Biochemist: The target is PTS glucose transporter subunit IIA, from Bacillota.

Target sequence: MNNRISDVTTNSNLTKIKQKTHKLSVFSPIKGEIIPLSEVADEAFAMEILGKGVGIILSEGLVVAPVDGIITTLFPTLHAIGITSNDGVELLIHVGLDTVQLDGEGFNAFVKQGDNVIQGQKLLKFDIEKIQKAGYSITTPVVVTNTASYLSVVKESVQSIEGGDLLLTITVS

Starting minibinder sequence: PDERALEEFKRDFLRDVFYYYKIDPAKLRLELDVRADGDNTAELIYTIIVGDEEAEVVILYKRGKFFALLYNENGHLIDFKSR

Predicted complex (target, then binder):
Amino acid sequence: MNNRISDVTTNSNLTKIKQKTHKLSVFSPIKGEIIPLSEVADEAFAMEILGKGVGIILSEGLVVAPVDGIITTLFPTLHAIGITSNDGVELLIHVGLDTVQLDGEGFNAFVKQGDNVIQGQKLLKFDIEKIQKAGYSITTPVVVTNTASYLSVVKESVQSIEGGDLLLTITVS
Amino acid sequence: PDERALEEFKRDFLRDVFYYYKIDPAKLRLELDVRADGDNTAELIYTIIVGDEEAEVVILYKRGKFFALLYNENGHLIDFKSR
Repeated sequence: MNNRISDVTTNSNLTKIKQKTHKLSVFSPIKGEIIPLSEVADEAFAMEILGKGVGIILSEGLVVAPVDGIITTLFPTLHAIGITSNDGVELLIHVGLDTVQLDGEGFNAFVKQGDNVIQGQKLLKFDIEKIQKAGYSITTPVVVTNTASYLSVVKESVQSIEGGDLLLTITVS
Repeated sequence: PDERALEEFKRDFLRDVFYYYKIDPAKLRLELDVRADGDNTAELIYTIIVGDEEAEVVILYKRGKFFALLYNENGHLIDFKSR
């Protein structure tokens, strides 16, 4: 908790220390309806253990890159993917809930761990009907796993969203 | 939290991690560092060593629920579970 304010160590110029904030954009990786993260039926997400973000009730079986960055984690079962933006924002996109139990069935990846991606690039394709028929929720959390590094993570005030639309605005100190 | 429930949760999580990531249990080394949070949260941190890579497992107990978080050596989340 020591360094919440930037300290300018240039000796003779102690006139003031200015903290300038800036904003980073996260675009929606999926098409669907936005719900508050607290309404996601998985406590790791709902209690923000994994960071701030939103839930999206899927309407399309495609995940696109929410930012320019690198695929830092491709889960072996392809139901979830972690991306670190070029600006250092760490994101997790988890298709459905408990979908690890499908053991990769119905999921296909267009990328691999370590790949560079650009915003809007196809990442995962999956079968919504297979998820639902297996009895799993299609609610898909999108979270900033390094939320603690930022002043705020704020979702857009919209009910419906397309892949590639602005989803989250992050304020950096 | 109940120590028996904690050990069962930890064992189940690590078993799933080993299965999904194809980790040989014989290459496993666990180093425990226990932290206490004054917010009714208990935190257990383990270092898992697989080949030349280290990973960190954080096990949390919060509001009556267990959480496990797996981080690679660069600090990126690569798996999780709640119970």

All structures and binding outcomes here are computational estimates, and none has been measured.

What does the binder substitution G75D do in the first trial?

Structural biologist: Gly75, in a loop, only grazes the target's Glu90. The modelled interface is essentially unchanged, so the start remains the parent sequence, the best so far and the basis for the next trial. Aspartate stays equally peripheral, perhaps too distant for charge repulsion to matter.

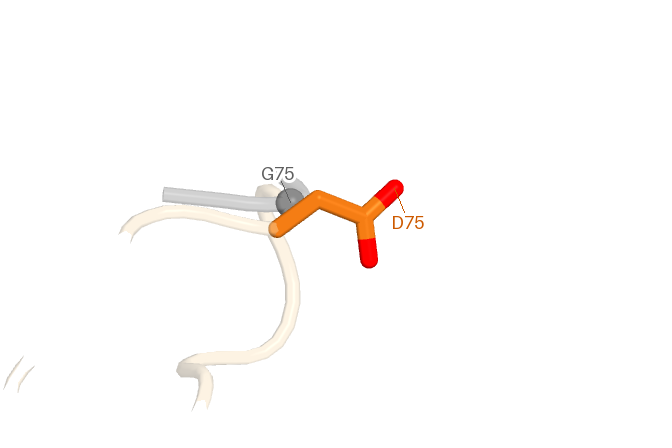
G75D, with the old residue gray and the new orange; target residues, otherwise blue, are too distant to draw. Only one of the repeated predictions is pictured each time, with dashes for its possible hydrogen bonds; the description keeps to bonds found in a majority of the models.

Biochemist: What about R63L?

Structural biologist: Loop residue Arg63 rests against the target's Met47. The predicted effect is neutral, and arginine stays. Leucine keeps that contact, suggesting that either hydrocarbon chain serves.

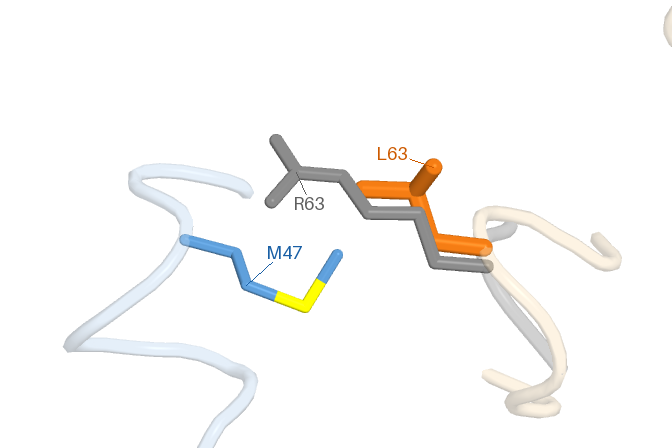
R63L beside the target's Met47.

Biochemist: And F67Q?

Structural biologist: Phe67, on strand 4, lies against the target's Glu43, Ala44, Met47 and Ile49. The modelled interface deteriorates sharply. The variant cannot be placed reliably, possibly because polar glutamine replaces the ring poorly on this largely nonpolar patch.

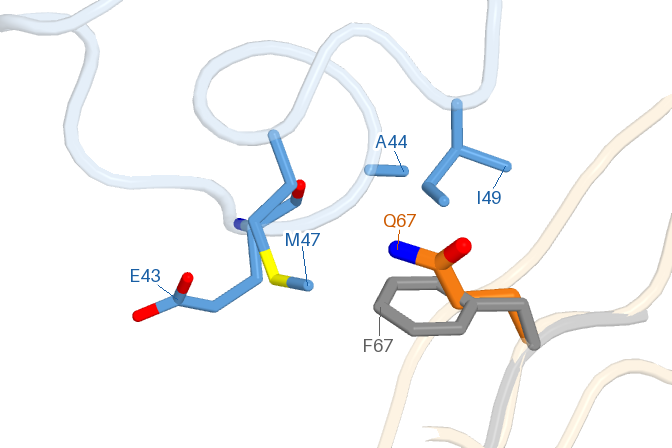
F67Q overlaid on the earlier pose, with target residues Glu43, Ala44, Met47 and Ile49.

Biochemist: How does L77I fare?

Structural biologist: Leu77, in a loop, makes a backbone hydrogen bond to the target's Thr73. The modelled interface improves, and L77I enters the parent sequence. Isoleucine keeps the bond and reaches the target's Leu50, so its branching probably fits this surface better.

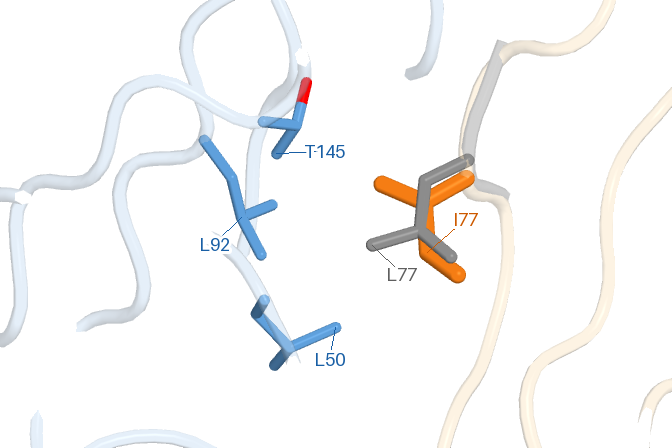
L77I with target residues Leu50, Leu92 and Thr145.

Biochemist: What happens with L69I?

Structural biologist: Leu69, on strand 4, touches the target's Ile49. The predicted effect is positive, and the substitution is kept. Ile69 meets both Ile49 and Leu50, plausibly burying more hydrophobic surface. Elsewhere, the binder's Ile77 gains contact with target Thr145, while its His76 loses contact with target Glu90.

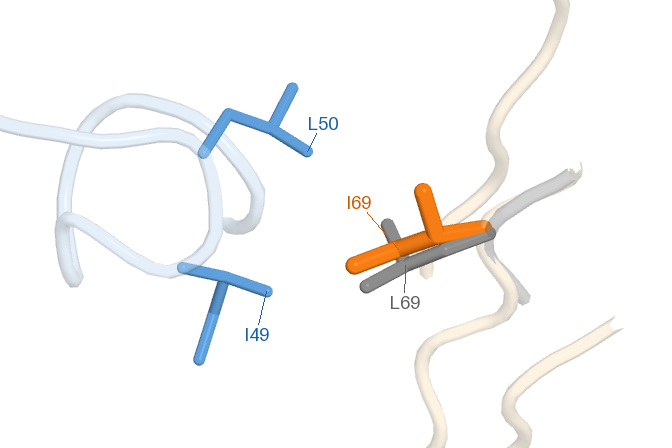
L69I beside the target's Ile49 and Leu50.

Biochemist: And Y20D?

Structural biologist: Tyr20, on helix 1, leans on the target's Thr77 and Val100. Here the predicted effect is strongly negative. Aspartate finds no lasting partner and the binder shifts, losing its contacts from Tyr19, Tyr21 and Ile78 to target Asp103, Pro76 and Thr73, respectively, though its Leu60 reaches target Ile49. The large ring probably helps seat the helix.

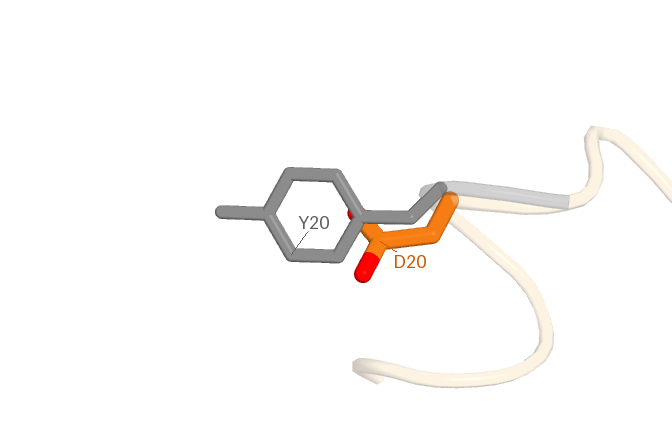
Y20D, with the old binder overlaid on the new pose and no target residue close enough to draw.

Biochemist: What does I69R do?

Structural biologist: Ile69 covers the target's Ile49 and Leu50. The modelled interface deteriorates severely. No dependable binding arrangement emerges, likely because a charged group is costly to bury against those hydrocarbon side chains.

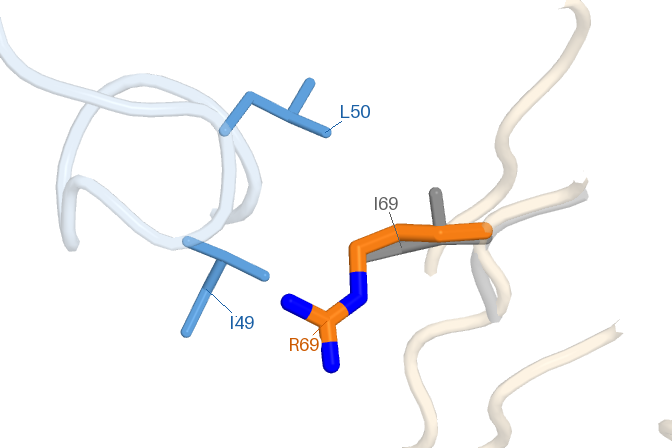
I69R with the target's Ile49 and Leu50.

Biochemist: How about F67I?

Structural biologist: Phe67 spans the target's Glu43, Ala44, Met47 and Ile49. The predicted effect is large and negative. Isoleucine retains only Ala44 and Ile49, while the binder's Phe80 trades target Ala44 for Phe75 and Leu92. Hydrophobicity alone seems insufficient without the ring's reach.

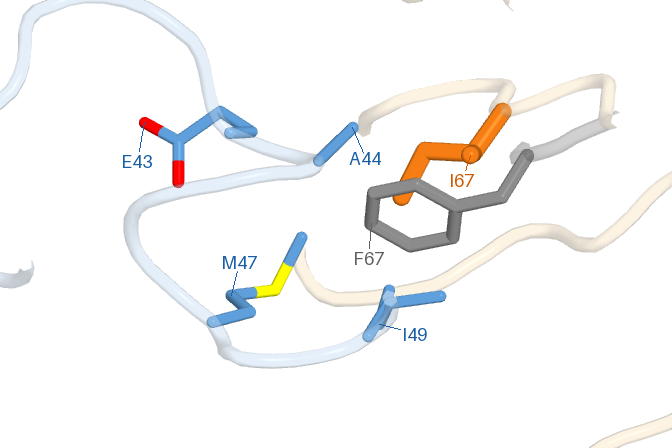
F67I among target residues Glu43, Ala44, Met47 and Ile49.

Biochemist: And D39G?

Structural biologist: Asp39 sits in a loop with no consistent target contact. The modelled interface improves, so D39G joins the parent sequence. Glycine has no partner either, leaving the gain unexplained by contacts; it may ease the loop's backbone geometry.

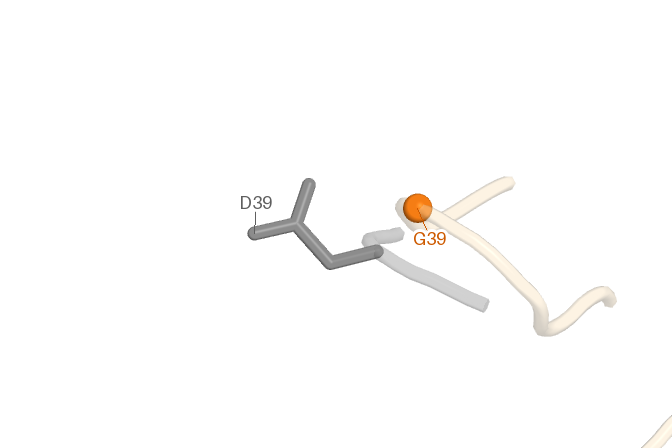
D39G, with no target residue near enough to draw.

Biochemist: What comes of T41E?

Structural biologist: Thr41, on strand 2, has no regular partner on the target. The modelled interface holds level, and the parent sequence stands. Glutamate also lacks a partner, which probably explains the indifference.

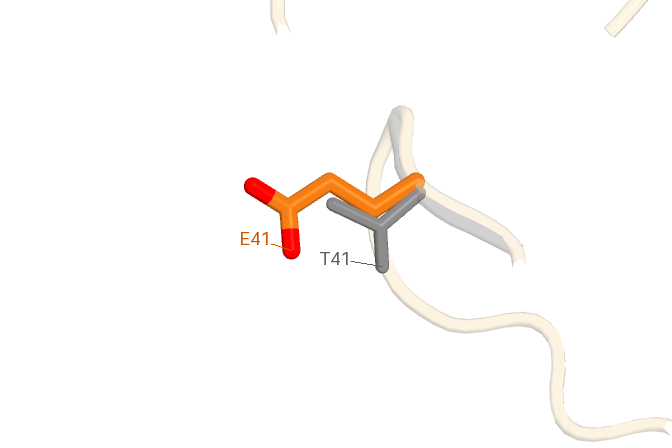
T41E, with no target residue in drawing range.

Biochemist: What about N72S+F80V+S82N?

Structural biologist: Loop residue Asn72 brushes the target's Thr72 and Thr73. On strand 5, Phe80 nestles against target Ala44, Phe45, Leu50 and His94, and Ser82 hydrogen-bonds to target Asp42. Together the substitutions have a strongly negative predicted effect. The binder's placement becomes uncertain. Losing the Phe80 ring is a plausible cause, but this trial cannot separate the three.

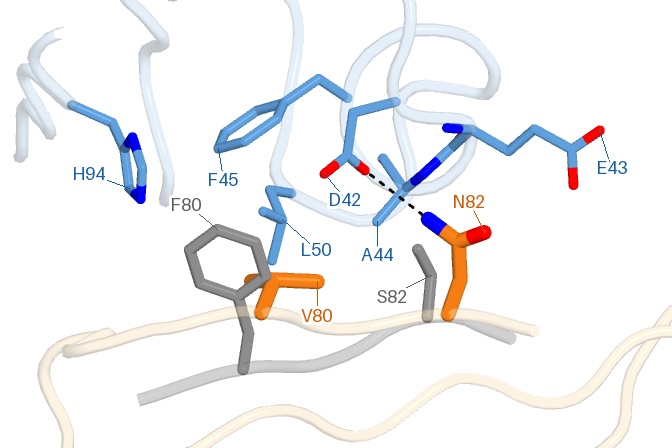
F80V+S82N with target residues Asp42, Glu43, Ala44, Phe45, Leu50 and His94.

Biochemist: And Y21R+F67Y+S82F?

Structural biologist: Tyr21, on helix 1, touches target Pro76, Phe67 covers its patch around target Met47, and Ser82 bonds to target Asp42. The modelled interface deteriorates greatly. Arg21 keeps Pro76, Tyr67 holds only target Ala44 and Ile49, and Phe82 exchanges the hydrogen bond for contact with target Ala44 and Leu50. The binder's Tyr19 and Phe80 lose target Asp103 and Ala44, respectively. The added hydroxyl or the bulk at 82 may disturb the fit, but neither is isolated.

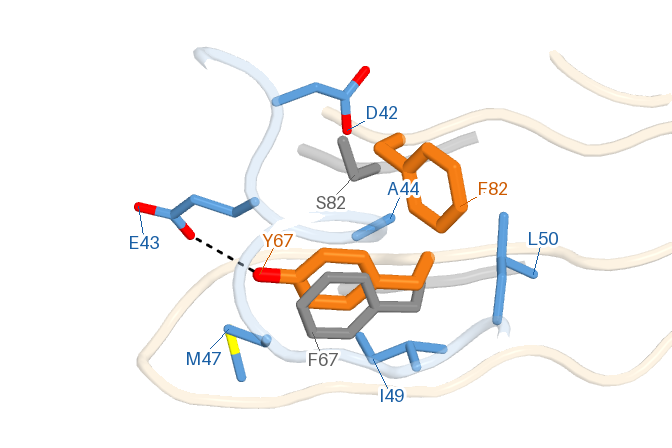
F67Y+S82F with target residues Asp42, Glu43, Ala44, Met47, Ile49 and Leu50.

Biochemist: How does R11Q fare?

Structural biologist: Arg11, on helix 1, makes no sustained contact with the target. The predicted effect is negligible, so arginine remains. Glutamine likewise appears to lie outside the interface.

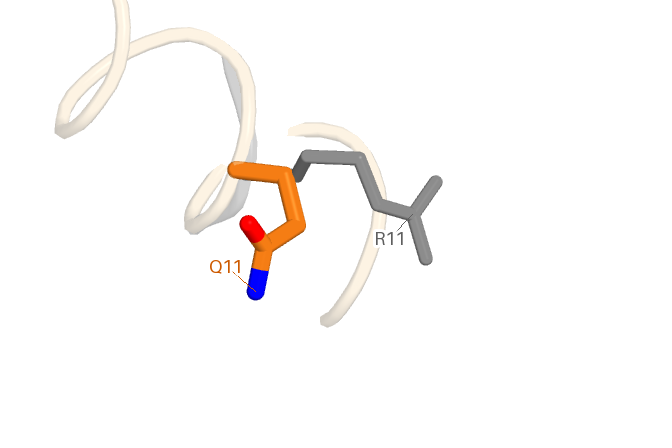
R11Q, with no target residue close enough to show.

Biochemist: What happens with Y21R+L28V+T41E?

Structural biologist: Tyr21 meets the target's Pro76, while loop residue Leu28 and strand residue Thr41 have no stable target partners. The predicted effect is positive, and all three substitutions enter the parent sequence. Arg21 still meets Pro76, and Val28 and Glu41 remain unengaged. Target Asp103 now contacts the binder's Tyr20 instead of Tyr19, and binder Ser82 gains target Ala44. T41E alone is neutral, which hints at the other two without singling out either.

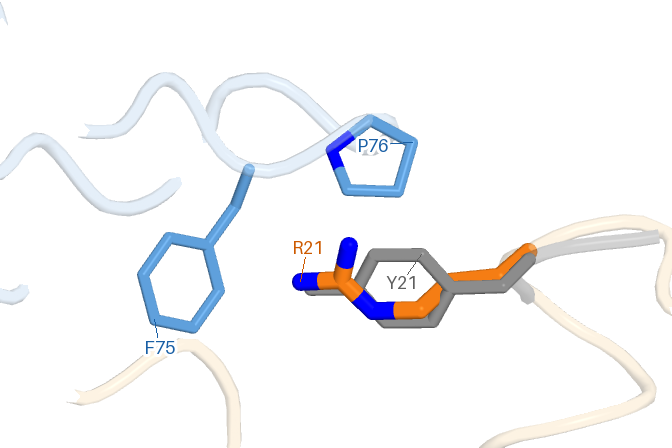
Y21R beside the target's Phe75 and Pro76.

Biochemist: And H76F?

Structural biologist: His76, in a loop, lies against the target's Thr72 and Glu90. The modelled interface is about as good as before, and histidine stays. Phenylalanine keeps both and adds target Thr73, but a more hydrophobic ring may gain little on this polar surface.

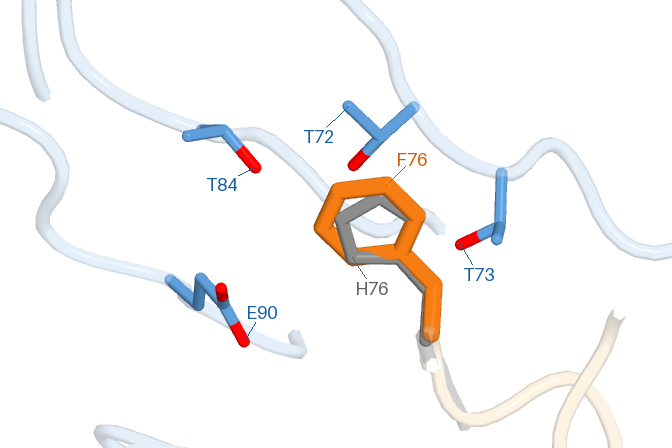
H76F with target residues Thr72, Thr73, Thr84 and Glu90.

Biochemist: What does K62L do?

Structural biologist: Lys62, on strand 3, skims the target's Met47. With a neutral predicted effect, the substitution is left behind. Leucine skims target Ile49 instead, probably too lightly to matter.

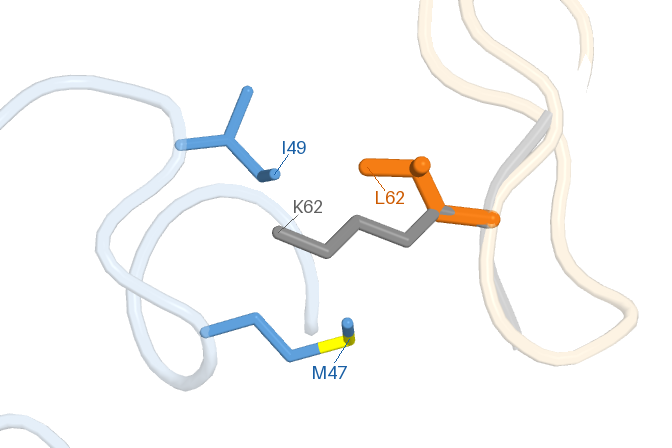
K62L near the target's Met47 and Ile49.

Biochemist: How about F67M?

Structural biologist: Phe67 still contacts the target's Glu43, Ala44, Met47 and Ile49. The modelled interface deteriorates steeply. Methionine keeps only Ala44 and Met47; the binder's Ile69 also loses Ile49, and its Phe80 and Ser82 lose Ala44. Like glutamine and isoleucine, methionine lacks the broad, rigid face this patch seems to favor.

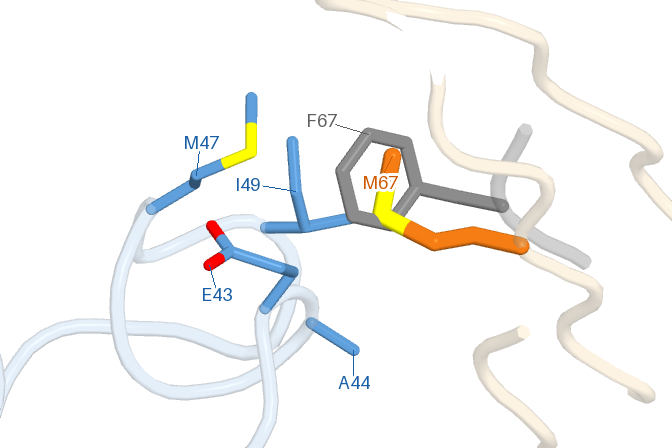
F67M among target residues Glu43, Ala44, Met47 and Ile49.

Biochemist: And R21L?

Structural biologist: Arg21 rests on the target's Pro76. The predicted effect is heavily negative. Leucine touches Pro76 too, so the contacts do not explain the drop. Arginine and tyrosine both offer longer reach and a flat group with a polar end, which might suit this site.

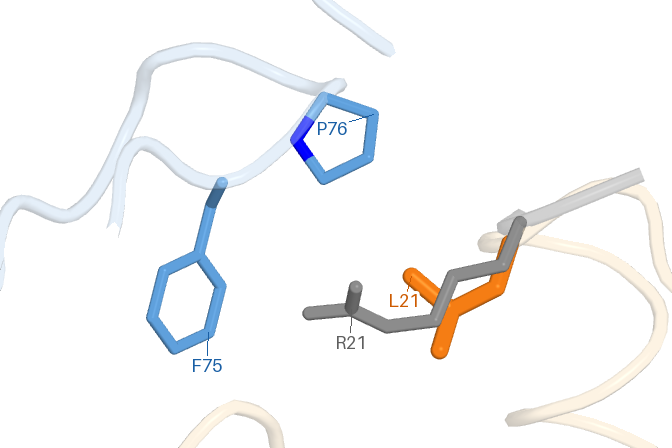
R21L beside the target's Phe75 and Pro76.

Biochemist: Which design is best overall?

Structural biologist: The one carrying Y21R+L28V+D39G+T41E+L69I+L77I. Its interface is confidently modelled and ranks far above that of the start.

Final sequence: PDERALEEFKRDFLRDVFYYRKIDPAKVRLELDVRADGGNEAELIYTIIVGDEEAEVVILYKRGKFFAILYNENGHIIDFKSR

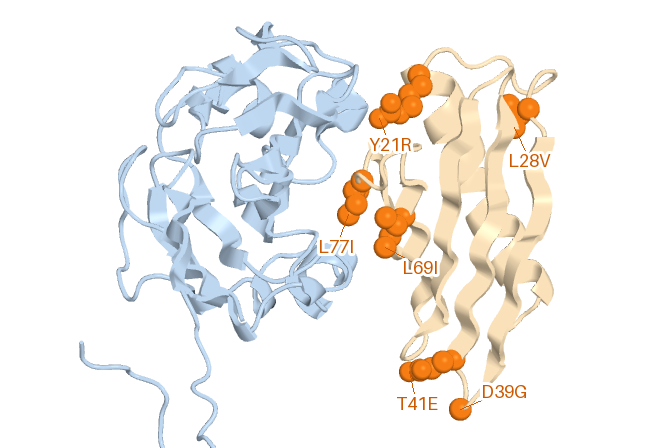
The final complex, with the target pale blue, the binder pale orange and side chains differing from the start as orange spheres.

Biochemist: What does this target want from a binder?

Structural biologist: The predictions favor closely fitted hydrophobic side chains over the target's Ala44, Phe45, Met47, Ile49 and Leu50. That means phenylalanine at binder position 67, isoleucine at 69 and probably phenylalanine at 80, although that position changes only in combination. Isoleucine is also preferred to leucine at 77, where it ends up against target Thr145.

On helix 1, they favor Tyr20 against target Thr77, Val100 and Asp103, and Arg21 against target Pro76. The small, polar Ser82 supplies a hydrogen bond to target Asp42, and glycine is favored at binder position 39 without a direct contact.

Extra hydrophobicity at binder positions 62, 63 and 76 brings no predicted gain. The choices to avoid, by these predictions, are aspartate at 20, leucine at 21, arginine at 69 and giving up the phenyl ring at 67, even for another hydrophobic side chain.